The target is a WXG100 family type VII secretion target from Lachnospiraceae.

Target sequence: MEIKSNSGGMKVAVDNYDILNNRLNLVREDLVNIITDIDDYWIGRSGDSFKYICWYFKILLDTGCSELYKLRCEVNDAKEAMNYNDCSLSNKIQNKE

Starting minibinder: ELRFKDGNPDFIRAAFEFLKEAFLLFLSDLDSSEFDETLQRPFERVRREPDENPDEDELSEESREGIRSILGKFARRAQ

Predicted complex (target, then binder):
Amino acid sequence: MEIKSNSGGMKVAVDNYDILNNRLNLVREDLVNIITDIDDYWIGRSGDSFKYICWYFKILLDTGCSELYKLRCEVNDAKEAMNYNDCSLSNKIQNKE
Amino acid sequence: ELRFKDGNPDFIRAAFEFLKEAFLLFLSDLDSSEFDETLQRPFERVRREPDENPDEDELSEESREGIRSILGKFARRAQ
Repeated sequence: MEIKSNSGGMKVAVDNYDILNNRLNLVREDLVNIITDIDDYWIGRSGDSFKYICWYFKILLDTGCSELYKLRCEVNDAKEAMNYNDCSLSNKIQNKE
Repeated sequence: ELRFKDGNPDFIRAAFEFLKEAFLLFLSDLDSSEFDETLQRPFERVRREPDENPDEDELSEESREGIRSILGKFARRAQ
């Protein structure tokens, strides 16, 4: 298994996280717009409950986005370290070993 | 496909079911069991409490149309 030596796989993972983060941001924007816009049409306890669920999901996404971004940065840092070693500098690493 | 099924005699219930389906569909793309567990909490809390039955129950035609428009935009993005 060559996962630890495959910086290309790390790039794919980072790109997939970035695509996911973009999607999450759009959904978070939509949730804010729903909460804001629906006040004009839905007044009452059921409307308050509906907005509460939207808000709760938005907070959940805020937390999840933060965790995914941290993971993405860790993978990207590992990818950059391997790319740095992998290019012309990989010969320097081989000399140390 | 995700659609708001407002032909239901209980428009408010249909709106909540739509929202739940949209969130579950989005979370299935994330393949994350952590989101599944935490997402279930708010829908359980919204179960009809005796004192929160609005009985205002009937939204005006304008309100229903506005809500349909808002949720329709969200349904398209969730696809």

Every structure and outcome described here was computed, and none was measured experimentally.

## Trial 1: F16N and L59F

In helix 1 of the binder, F16 lay against target W42, S49, F50 and I53, while loop residue L59 also touched W42. Think of F16N with L59F as a predicted downgrade from the starting design. No reliable bound pose emerged. A small, polar asparagine probably covers this aromatic patch poorly, though L59F may share the blame.

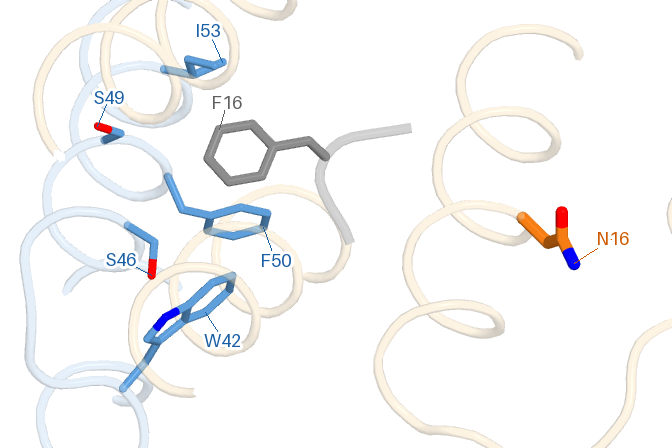
F16N overlaid on the earlier pose, with the old side chain gray, the new one orange and target W42, S46, S49, F50 and I53 blue. Throughout, dashed lines are the polar contacts of just the one model drawn; some don't hold up in repeat predictions, and the text doesn't count them.

## Trial 2: F16W and V46L

F16W enlarged the same aromatic residue, and V46L lengthened a helix 2 side chain touching target S49 and I53. The predicted effect on binding was unfavorable, and the starting design remained the current lead. The variant could not be placed with confidence, perhaps because this region had little room for added bulk.

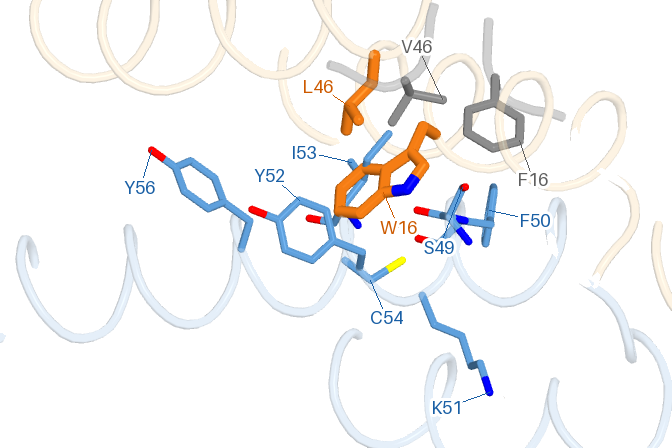
F16W and V46L overlaid on the earlier pose, near target S49, F50, Y52 and I53.

## Trial 3: A78L

A78, at the end of the binder's helix 3, only grazed target R23. Here A78L raised predicted binding and became part of the current lead. Leucine reached target V27, suggesting that the longer side chain buried extra hydrophobic surface.

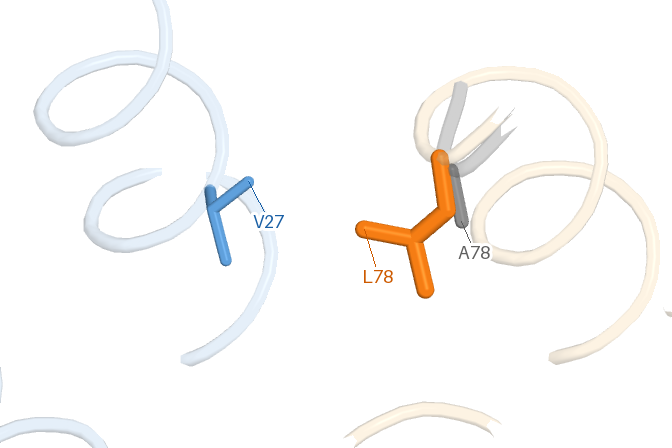
A78L beside target V27.

## Trial 4: L27V, N53S and L59A

Binder L27 in helix 1 met target F57. In the loop, N53 brushed target R45 and L59 rested on target W42. Against the current lead, the triple mutant was predicted to be far weaker. Its pose was uncertain, but shortening both leucines plausibly uncovered the target's aromatic rings.

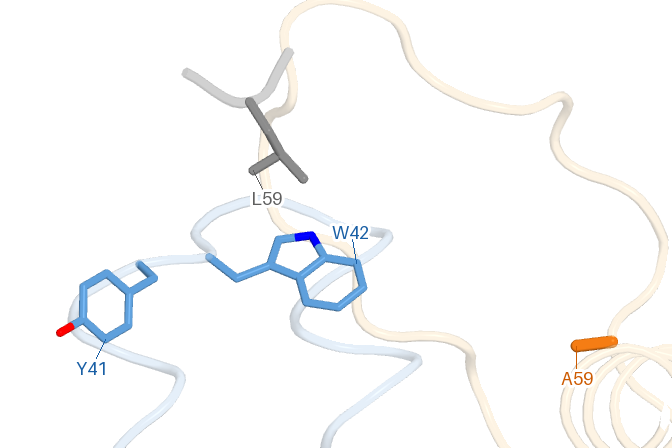
L59A overlaid on the earlier pose, near target Y41 and W42.

## Trial 5: T38K, P42K and P50A

Along the binder's helix 2, T38 touched target L60, P42 touched target Y52 and Y56, and P50 had no consistent partner. The variant was a stronger predicted binder than the current lead, and all three mutations were kept.

K42 hydrogen-bonded to target Y52 and lay along Y52, I53 and Y56, whereas K38 only skimmed target Y56 and A50 made no lasting contact. Lysine can suit tyrosines because it combines a nonpolar stem with a polar tip. Removing prolines may also have steadied the helix, so the credit cannot be assigned.

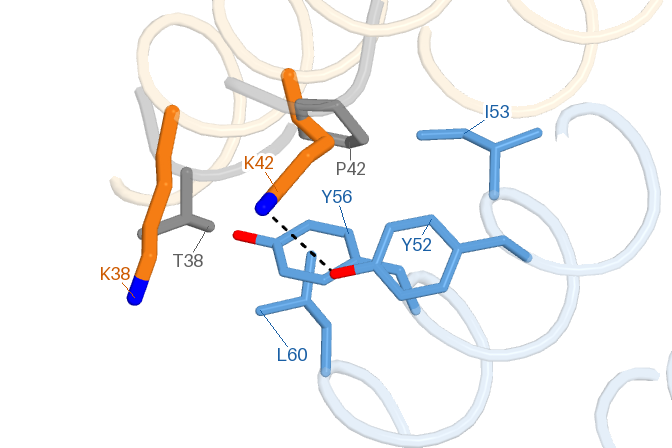
P42K and T38K with target Y52, I53, Y56 and L60.

## Trial 6: L19N and F43M

Binder L19 in helix 1 contacted target F50 and C54, and F43 in helix 2 contacted target I53. After L19N and F43M, the modelled interface was plausibly much less stable. No dependable pose was found. Burying a polar amide among nonpolar residues is a likely cost, although the lost ring could also matter.

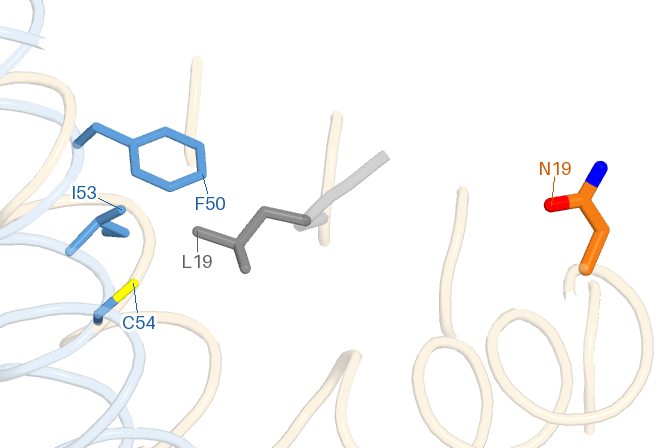
L19N overlaid on the earlier pose, near target F50, I53 and C54.

## Trial 7: L19M

This mutation changed only the leucine facing target F50 and C54. Think of L19M as neutral for predicted binding; it was not adopted. Methionine kept the F50 contact but lost C54, suggesting that this site tolerated some change of shape in a hydrophobic side chain.

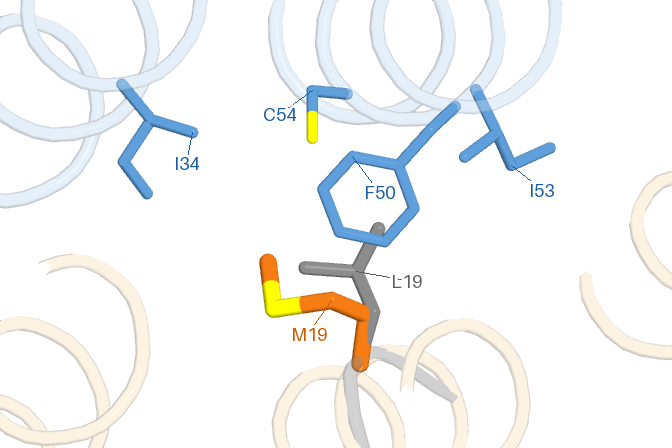
L19M with target I34, F50, I53 and C54.

## Trial 8: F35L and I70Q

Binder F35 in helix 2 touched target L60, while I70 in helix 3 sat among target I34, D37, I38 and Y41. The computed verdict on F35L with I70Q was strongly unfavorable. L35 scarcely reached L60, and Q70 hydrogen-bonded to D37 but lost its other partners. Binder D55 also let go of target S46, and binder I67 of target I38. The new bond apparently could not repay these losses.

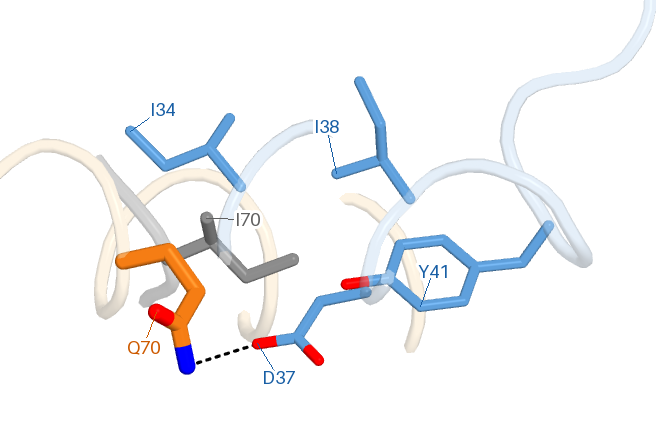
I70Q with target I34, D37, I38 and Y41.

## Trial 9: I70Y

The isoleucine among target I34, D37, I38 and Y41 was next replaced alone. Here I70Y lowered predicted binding. Tyrosine hydrogen-bonded to target D37 and the N33 backbone and still touched I34, but lost I38 and Y41. As with glutamine, a close nonpolar fit seemed worth more than added hydrogen bonds.

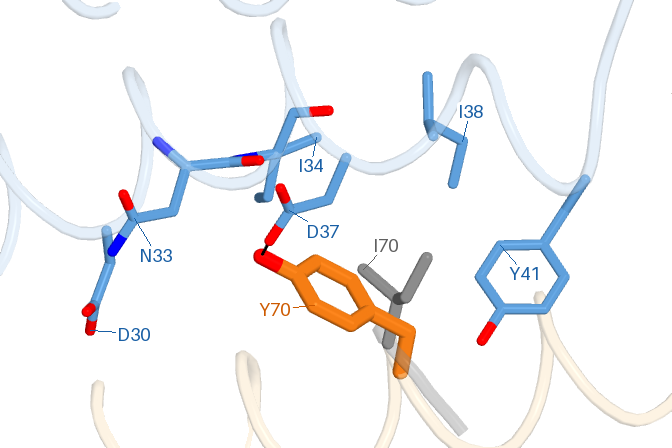
I70Y with target N33, I34, D37, I38 and Y41.

## Trial 10: L30F

Binder L30, late in helix 1, leaned on target L20. Compared with the current lead, L30F was equivalent in predicted binding, so leucine stayed. The ring reached target L20 and L24, but binder F35 lost target L60, possibly cancelling the gain.

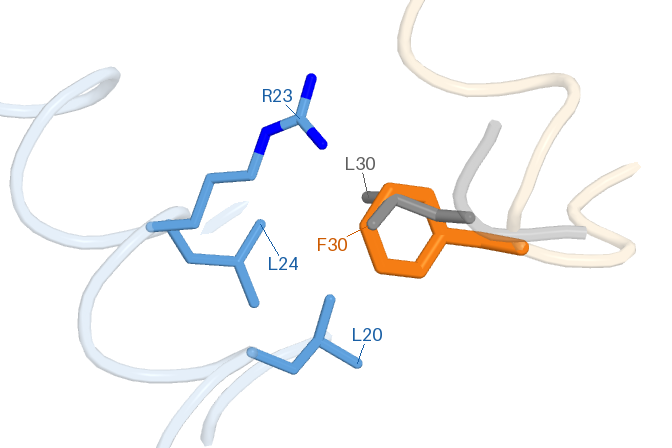
L30F with target L20, R23 and L24.

## Trial 11: I67K

In helix 3, binder I67 nestled against target I38, Y41 and W42. The I67K variant was predicted to bind far more weakly than the current lead. It had no trustworthy pose, most likely because a charge is costly to bury in such a hydrophobic site.

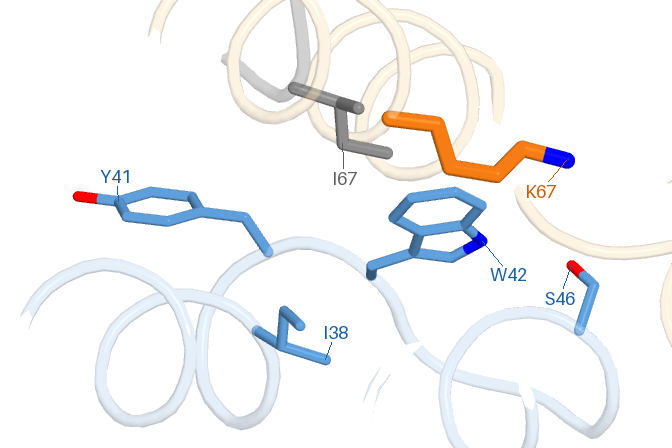
I67K with target I38, Y41, W42 and S46.

## Trial 12: F26V and L39F

Binder F26 in helix 1 spanned target R23, L24, V27, F57 and L61, and L39 in helix 2 met target Y56 and F57. After F26V and L39F, the modelled interface was plausibly more stable, and both joined the current lead.

V26 retained target V27, F57 and L61, while F39 lay against F57. Nearby, binder L19 gained target I53, D29 gained target L20, and L30 traded target L20 for L68. Shrinking one side chain while enlarging another may have let the helices settle more snugly.

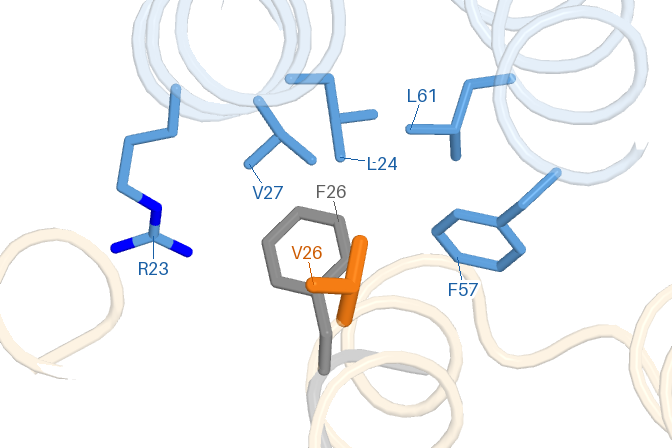
F26V with target R23, L24, V27, F57 and L61.

## Trial 13: F35M and F39L

Binder F35 now covered target L60, T63 and G64, and F39 touched target F57. Think of F35M with the reversal F39L as neutral for predicted binding; neither was kept. M35 only brushed L60 and G64, while L39 held on to F57. Neither binder position seemed to require a ring.

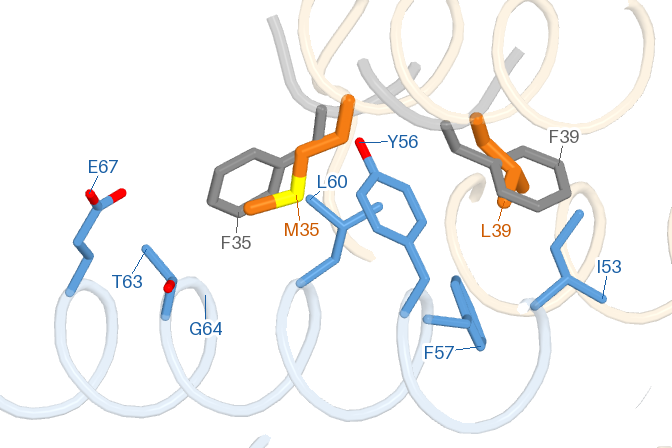
F35M and F39L with target Y56, F57, L60, T63 and G64.

## Trial 14: D29T, L59V and I67F

Binder D29 in helix 1 touched target L20 and formed a salt bridge with target R23. L59 and I67 both met target W42, with I67 also against target I38. The predicted effect of the three mutations was strongly unfavorable.

T29 kept L20 but lost the salt bridge, V59 kept W42, and F67 added target Y41 and F50. Binder F16 and F23 both slipped off target I53. The missing charge pair or crowding by the new ring could explain the drop, but neither was tested alone.

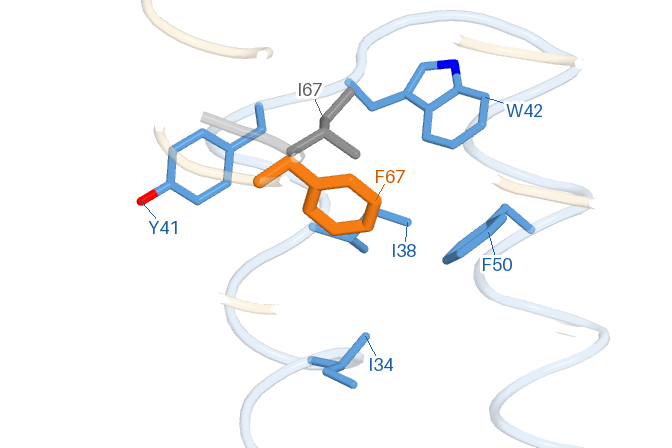
I67F with target I38, Y41, W42 and F50.

## Trial 15: F23G and K42L

Binder F23 in helix 1 pressed against target L31, I53, C54 and F57, while K42 hydrogen-bonded to target Y52 and touched Y56. Here F23G with K42L sharply lowered predicted binding, leaving no credible pose. Glycine probably left a cavity and loosened the helix, and leucine's side chain cannot make the hydrogen bond.

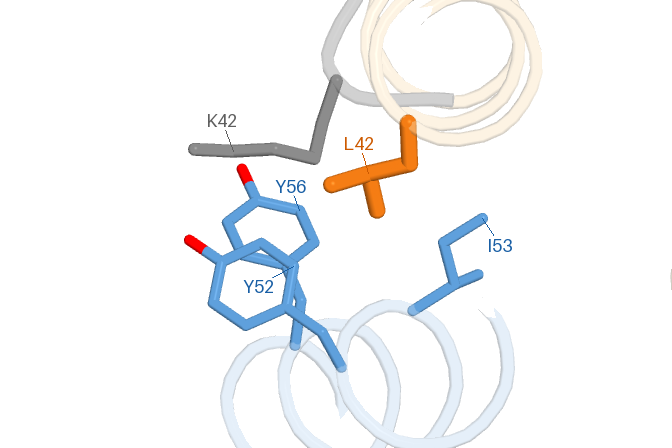
K42L overlaid on the earlier pose, near target Y52, I53 and Y56.

## Trial 16: K42A and G66I

K42A trimmed the lysine facing target Y52 and Y56, and G66I enlarged a helix 3 residue that just reached target Y41. Relative to the current lead, the pair was predicted to be far weaker. With the pose unresolved, contacts could not explain why; lost tyrosine interactions and a clash from I66 are both possible.

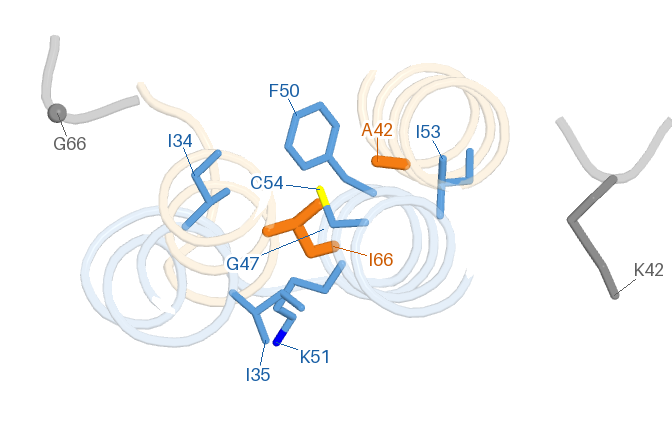
K42A and G66I overlaid on the earlier pose, with target I34, F50, I53 and C54.

## The resulting design

The best design came from trial 12 and carried F26V, T38K, L39F, P42K, P50A and A78L. It had a confidently modelled interface and was predicted to bind far better than the start.

Final sequence: ELRFKDGNPDFIRAAFEFLKEAFLLVLSDLDSSEFDEKFQRKFERVRREADENPDEDELSEESREGIRSILGKFARRLQ

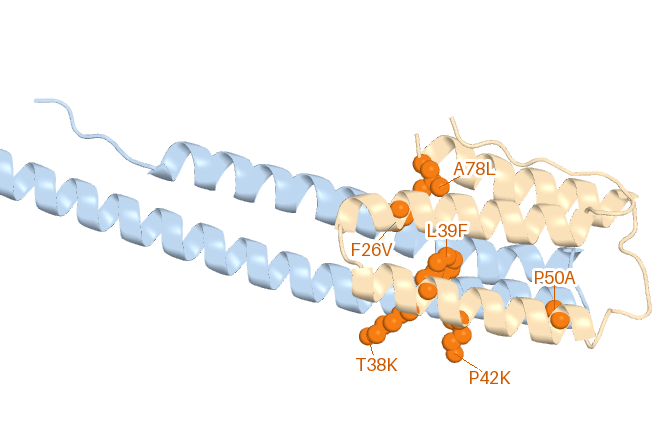
The final complex, with the target pale blue, the binder pale orange and the mutated side chains as orange spheres.

## What this target wants

The predictions favored a broad hydrophobic face. Binder F16, L19 and F23 covered the target surface around W42, F50, I53 and F57, with methionine tolerated at 19. Valine at 26, paired with phenylalanine or perhaps leucine at 39, suited the area around target F57. Isoleucines at 67 and 70, together with L59, served the patch formed by target I34, I38, Y41 and W42. Leucine at 78 helped, although its contact with target V27 did not persist in the final model.

The favored polar contacts were salt bridges from binder D29 to target R23 and from binder R77 to target D30, plus hydrogen bonds from binder K42 to target Y52 and from binder D55 to target S46.

The predictions argued against polar or charged residues in the hydrophobic face, larger rings at 16, 67 or 70, and stripping back the side chains at 23, 42 or 59. Only I67K and I70Y were shown to be unfavorable on their own, so the other cautions are less certain.